Student: The target is a carrier domain-containing protein from Actinomycetes: MTMNGSQQVGTDVTATMIAALAQLLNRDAATIDANSRLFEDLGIDSTGVLELLMQLEAELDVEFDAETLEPNDFETVGALAAYVAKEAAA

The starting antibody Fv, numbered sequentially along each chain, is: VH: QVQLQESGPGLVKPSETLSLTCTVSGGSISRDENTWIRQPPGKGLEWIGYIFLGGYTIYNPSLKSRVTISVDTSKSQFSLKLSSVTAADTAVYYCATVIFERGSGGQPIVVWGHGTTVTVSS VL: DIQMTQSPSSVSASVGDRVTITCRASQGNPNSSAWYQQKPGKAPKLLIYAADILQSGVPSRFSGSGSGTDFTLTISSLQPEDFATYYCQQDSSTGITFGQGTKVEIK

Modelled complex:
Amino acid sequence: MTMNGSQQVGTDVTATMIAALAQLLNRDAATIDANSRLFEDLGIDSTGVLELLMQLEAELDVEFDAETLEPNDFETVGALAAYVAKEAAA
Amino acid sequence: QVQLQESGPGLVKPSETLSLTCTVSGGSISRDENTWIRQPPGKGLEWIGYIFLGGYTIYNPSLKSRVTISVDTSKSQFSLKLSSVTAADTAVYYCATVIFERGSGGQPIVVWGHGTTVTVSS
Amino acid sequence: DIQMTQSPSSVSASVGDRVTITCRASQGNPNSSAWYQQKPGKAPKLLIYAADILQSGVPSRFSGSGSGTDFTLTISSLQPEDFATYYCQQDSSTGITFGQGTKVEIK
């Protein structure tokens, strides 16, 4: 039985994002989950968010459309991963 | 090459809203970290705030209640509104942008506008 | 909020002298730090980013370093065109903070 394609894409993106965040922030990936708030919990700055997105574009071979981004997409790891998964599937 | 130019009224009355526009040419504004900085006469640089990825804003806490920064990607512009101005808001206002090259983790490019003087006076 | 202390507030030096300017941040790290040069009537110009990376086109007599929350800018041999005010900058989750500035005057 194969998993639903959109569910698998979303899971892969979240794992990829957590790994990228762990490397960028020099912290244990086990301390990061989908509910982690990017600014408040992880302490990333605006430059770090831009670096994360650039890394994800390269790793996933996609180009994000800034006109579809909304402030809520940056609230948590899970919210941003959902945005990225949606853009990667298109 | 990316270039930035500030525009807006040079004279604003106290209690009114200061409104400036930064026009960006030679690059995409939608991914940029777009920033406003000011410098009162004879004084140092003060960061006002920035907006990145077309929508997320962070403001200097001392100005936050009076500041709005927005982006118009169709015009390649970002703007500053500062409400309820006083003489203390007299300064040279600069826009600046940080541009990241896609796919390399690459060297950031930092570009400043030329600055525009805004005087707050009755 | 980040507080930045830049020192000295001014320095008077001769051509050829070594000049060192320091900045101390209440938090943050060297990778988010930068140094700017500003001449009268002009916009600031980026010299150094990420503590020690020289911006393209900036002369090699300029160098930067960082350790913890302490950052330095060094001009190894001061030239007449280096008369300017220098600012440190830190970018963090709470935004951008500039130091108060250091005016370098050539004797």

Tutor: All structures and outcomes here are computed predictions, with nothing measured in a lab.

Student: What does heavy-chain R31L + F52P + F100Q do?

Tutor: R31 forms a salt bridge with target E57, F52 contacts target F39, S46, V49 and L50, and F100 meets target T47, L50 and M54. The variant ranks worse, with no reliable pose. Losing charge pairing and aromatic packing together probably costs too much.

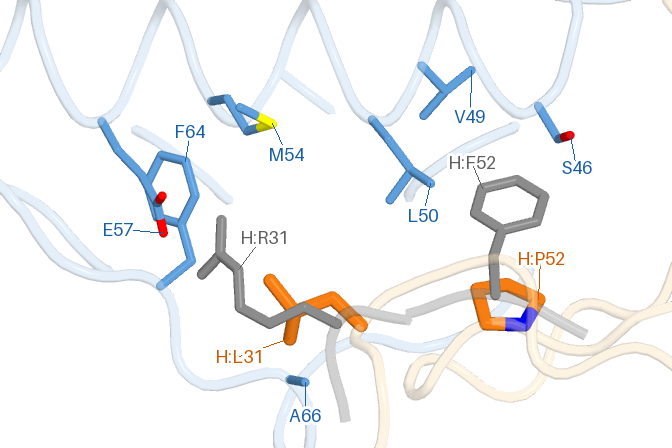
Heavy-chain R31L + F52P overlaid on the earlier pose near target L50 and E57, with old side chains gray, new ones orange and target residues blue. The close-ups each come from a single predicted structure, whose polar contacts are dashed; the discussion ignores those that don't recur across predictions.

Student: And heavy-chain R31T + G55Y + light-chain S32D?

Tutor: Besides R31's salt bridge, G55 grazes target P71 and S32 hydrogen-bonds to target D45. This ranks lower, and its placement is uncertain. The new aspartate may repel D45.

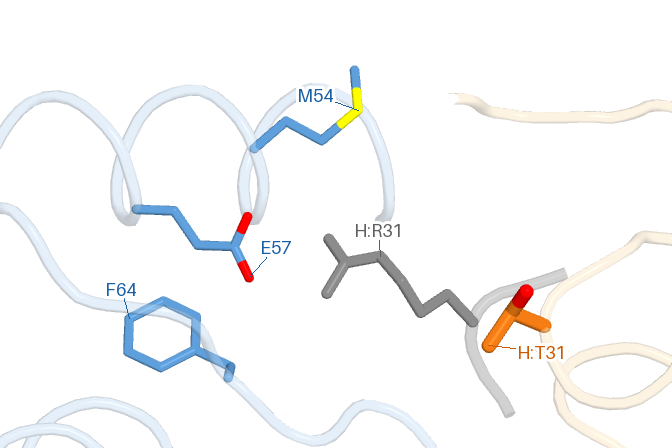
Heavy-chain R31T with target M54, E57 and F64.

Student: What about heavy-chain E33G + F100G + light-chain S92H?

Tutor: E33 hydrogen-bonds to target S46, F100 covers target L50, and S92 brushes target D45. It ranks worse, without a dependable pose. Glycines would leave those heavy-chain contacts unfilled.

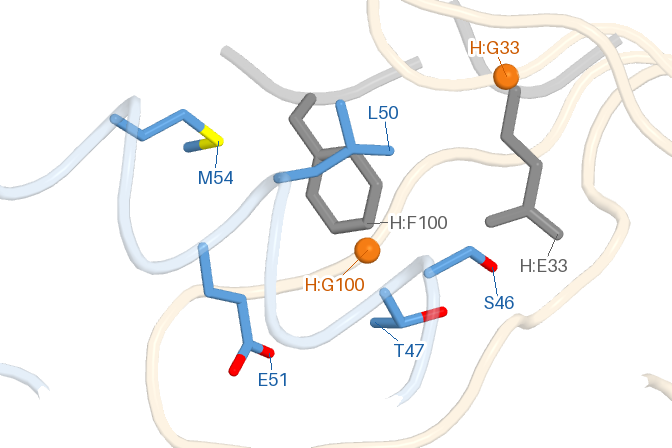
Heavy-chain E33G + F100G overlaid on the earlier pose near target S46 and L50.

Student: Heavy-chain E33L + G103Q + G106F?

Tutor: E33 has its bond to target S46, and both glycines skim target M54. The ranking hardly moves. L33 packs against target S46 and T47, F106 reaches target E51, and Q103 makes no lasting contact. F100 loses target M54, so gains and losses may cancel.

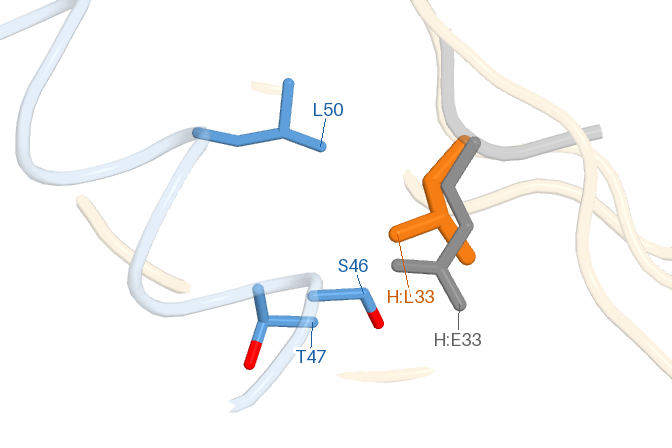
Heavy-chain E33L with target S46, T47 and L50.

Student: How about heavy-chain Y50W + L53M + light-chain D91K?

Tutor: Y50 rests on target S46, L53 touches target L50, L69 and F74, and D91 sits near the similarly charged target D45. This ranks better and becomes the best design so far. W50 stays on S46, M53 reaches target L50, L53, A66 and L69, and K91 hydrogen-bonds to target T47. Relieving the repulsion plausibly helps, though no substitution is isolated.

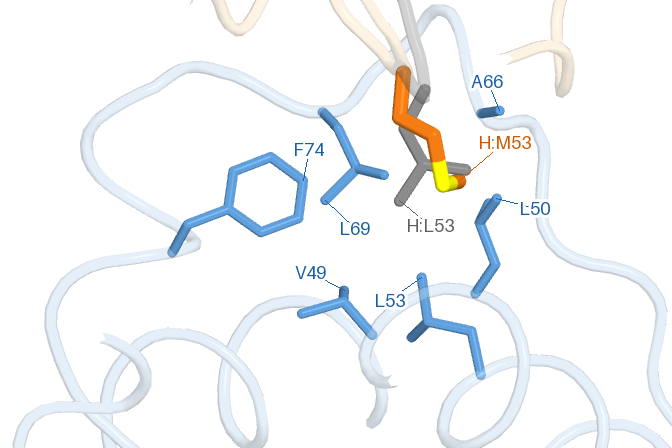
Heavy-chain L53M with target L50, L53, A66 and L69.

Student: From there, heavy-chain E33L + G103P + G106A?

Tutor: E33 bonds to target S46, while the backbones of G103 and G106 now bond to target E51 and D45, respectively. It ranks about level, so nothing is adopted. The backbone bonds vanish, but L33 packs against target S46, T47 and L50, and light-chain K91 pairs with D45, perhaps compensating.

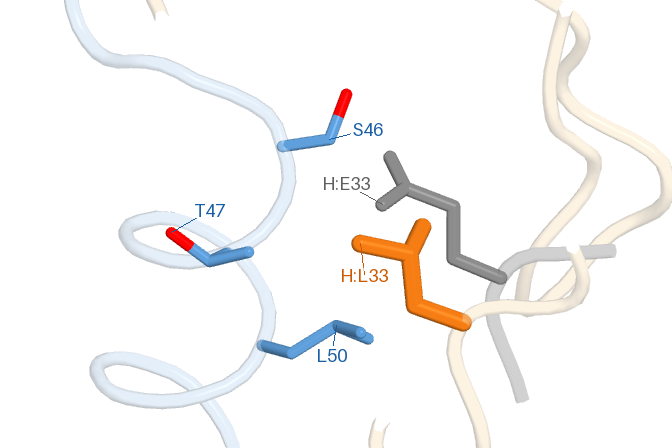
Heavy-chain E33L with target S46, T47 and L50.

Student: Heavy-chain E33P + F100N + light-chain S93F?

Tutor: E33 bonds to target S46, F100 spans target T47, L50, E51 and M54, and S93 lies against target F39 and G43. The variant ranks far lower, with no trustworthy pose. Proline may distort the loop, and phenylalanine may crowd serine's spot.

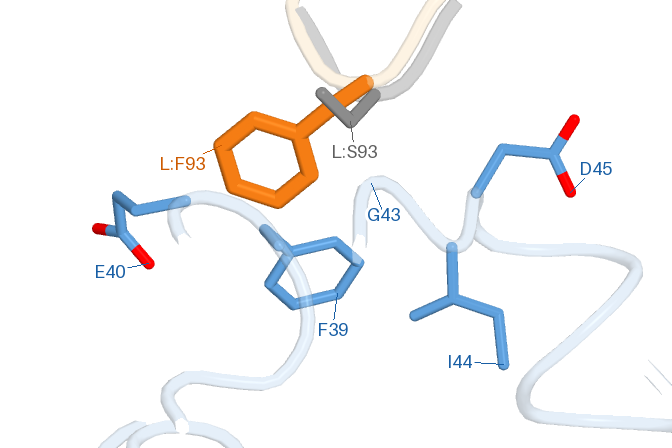
Light-chain S93F overlaid on the earlier pose near target F39 and G43.

Student: And heavy-chain F100G + S104F?

Tutor: F100 covers that same helical stretch, while S104 only grazes target E51. This ranks far worse, and no clear pose emerges. A ring at 104 apparently cannot replace the one removed from 100.

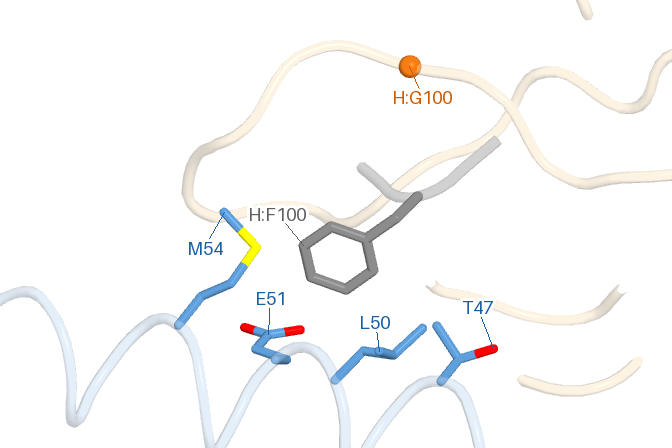
Heavy-chain F100G overlaid on the earlier pose near target T47, L50 and M54.

Student: What happens with heavy-chain R31N + G54N + Y56L?

Tutor: R31 holds target E57 and the backbone of target F64, G54 skims target A66, L69 and P71, and Y56 contacts target F39, P71 and F74. It ranks much lower, without a settled pose. Asparagine cannot keep R31's salt bridge, which may contribute.

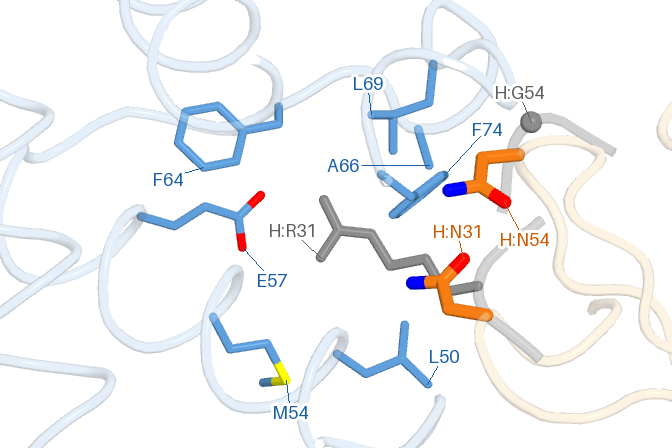
Heavy-chain R31N + G54N overlaid on the earlier pose near target E57, F64 and A66.

Student: Heavy-chain G54V + light-chain S92K?

Tutor: G54 lies lightly against the target loop around A66, and S92 brushes target D45. The pair ranks worse. Both replacements still make only glancing contact, while heavy-chain M53 loses target A66 and Y56 loses target F74. Valine may displace its neighbors.

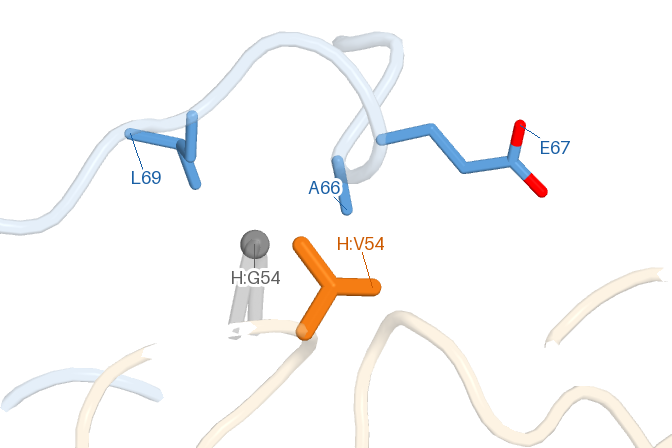
Heavy-chain G54V with target A66, E67 and L69.

Student: What about heavy-chain F52L + Y56L + light-chain K91N?

Tutor: F52 contacts target F39 and S46, Y56 meets target F39, P71 and F74, and K91 bonds to target T47. This ranks far higher and is now the best design so far. L52 packs against target S46 and V49, L56 against F39 and F74, and N91 lies on target D45 while hydrogen-bonding to S46. The smaller side chains may fit more snugly. Y56L's earlier poor showing therefore probably reflects the substitutions accompanying it.

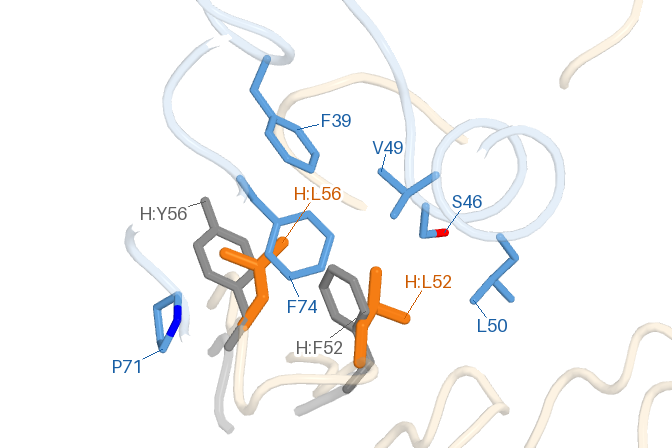
Heavy-chain F52L + Y56L with target F39, S46, V49 and F74.

Student: On that design, heavy-chain D32E + L52A + L56Q?

Tutor: D32 has no consistent contact, and the leucines cover target S46, V49, F39 and F74. The variant ranks far worse and cannot be placed reliably. Alanine is probably too short, and glutamine too polar, for this patch.

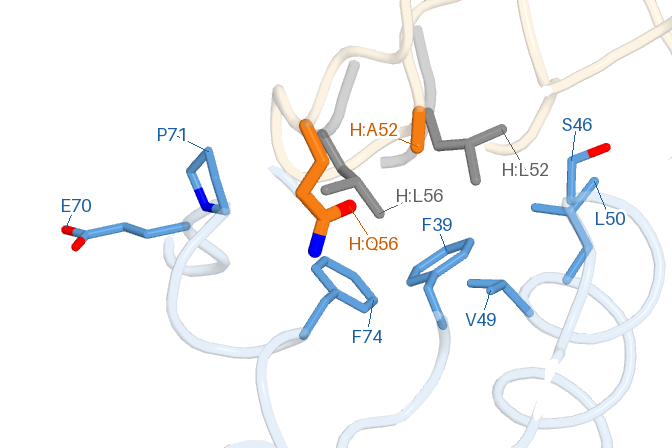
Heavy-chain L52A + L56Q overlaid on the earlier pose near target F39, V49 and F74.

Student: Heavy-chain R31K + light-chain S92D?

Tutor: R31 engages target E57 and F64's backbone, while S92 grazes target I44 and D45. It ranks much lower. K31 pairs with target E57 and E63 but loses the backbone bond, and light-chain N91 loses its bond to target S46. Either those losses or D92's charge beside D45 could be responsible.

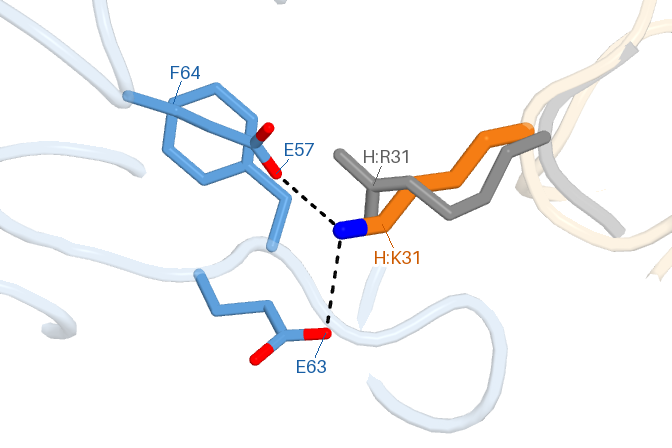
Heavy-chain R31K with target E57, E63 and F64.

Student: And heavy-chain W50Y + L52F + M53L, restoring the starting residues?

Tutor: W50 touches target F39 and S46, L52 target S46 and V49, and M53 target A66 and L69. The reversal ranks worse. F52 keeps similar contacts and L53 shifts toward target L50 and F74, but Y50 and heavy-chain I58 both lose F39. Thinner coverage of F39 may be the cost.

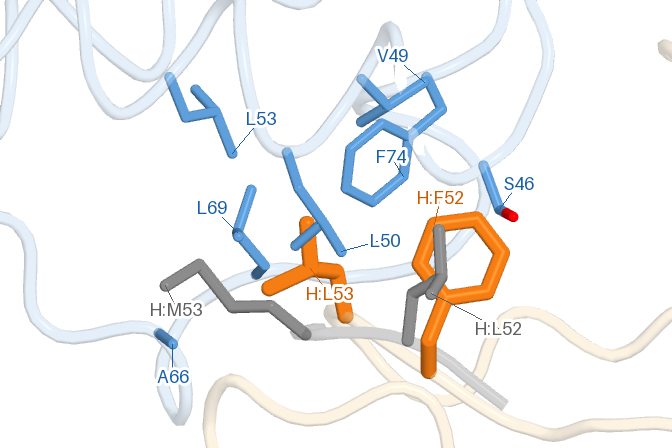
Heavy-chain L52F + M53L with target V49, L50, L69 and F74.

Student: Heavy-chain L56I + F100L + light-chain N91D?

Tutor: L56 contacts target F39 and F74, F100 target T47, L50 and M54, and N91 target D45 and S46. This ranks lower. I56 keeps its partners, L100 trades T47 for target E51, and D91 keeps the S46 bond but puts negative charge beside D45 again. Repulsion is a plausible cause, as is losing the ring.

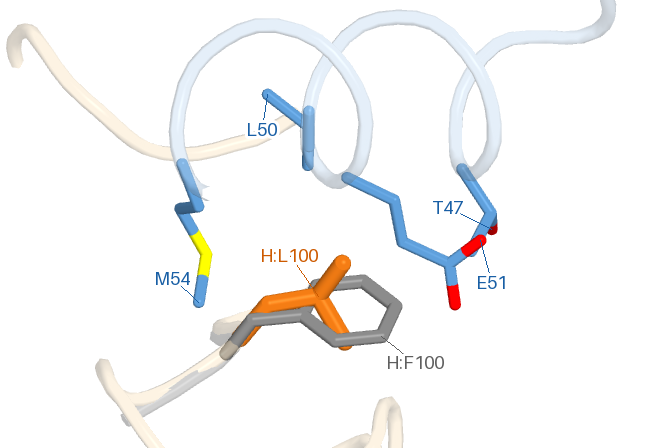
Heavy-chain F100L with target T47, L50, E51 and M54.

Student: How does heavy-chain I58L + F100H fare?

Tutor: I58 rests on target F39, and F100 on target T47, L50 and M54. The variant ranks better and is kept. H100 preserves those contacts, while L58 has no stable partner, so the contacts don't explain the gain.

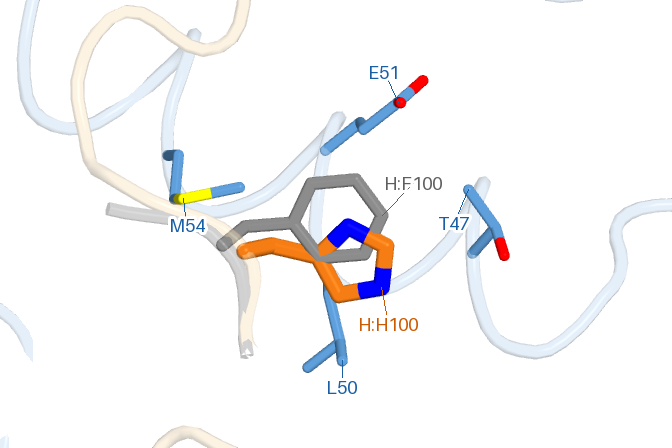
Heavy-chain F100H with target T47, L50, E51 and M54.

Student: Which design is best overall?

Tutor: That last one, which ranks far above the start and has a confidently predicted interface. It carries heavy-chain Y50W + F52L + L53M + Y56L + I58L + F100H + light-chain D91N: VH: QVQLQESGPGLVKPSETLSLTCTVSGGSISRDENTWIRQPPGKGLEWIGWILMGGLTLYNPSLKSRVTISVDTSKSQFSLKLSSVTAADTAVYYCATVIHERGSGGQPIVVWGHGTTVTVSS VL: DIQMTQSPSSVSASVGDRVTITCRASQGNPNSSAWYQQKPGKAPKLLIYAADILQSGVPSRFSGSGSGTDFTLTISSLQPEDFATYYCQQNSSTGITFGQGTKVEIK

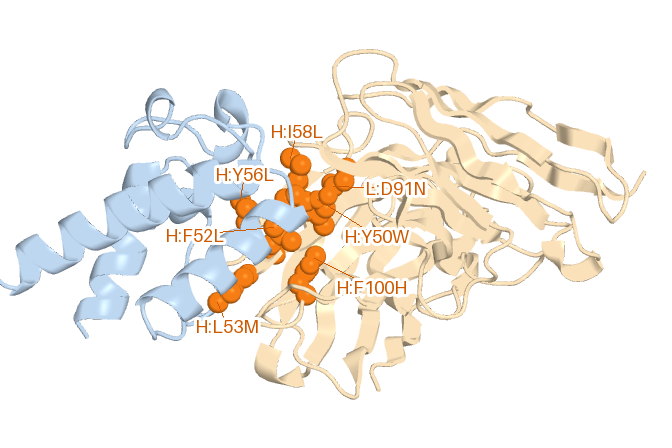
The final complex, with the target pale blue, the binder pale orange and side chains differing from the start as orange spheres.

Student: What does this target want from a binder?

Tutor: The predictions favor hydrophobic heavy-chain residues: tryptophan at 50 and leucines at 52 and 56 around target F39, S46, V49 and F74, with methionine at 53 against target F64, A66 and L69. They also favor a ring at heavy-chain 100 over target T47, L50 and M54, and arginine at heavy-chain 31 for target E57 and F64's backbone. Heavy-chain 33 appears to accept glutamate or leucine. Near target D45, neutral polar side chains such as light-chain N31 and N91 suit the modelled interface.

Avoid adding acidic residues beside target D45, enlarging heavy-chain G54, or cutting heavy-chain 52 and 100 down to tiny side chains. Since every variant combines substitutions, each of these preferences remains an inference.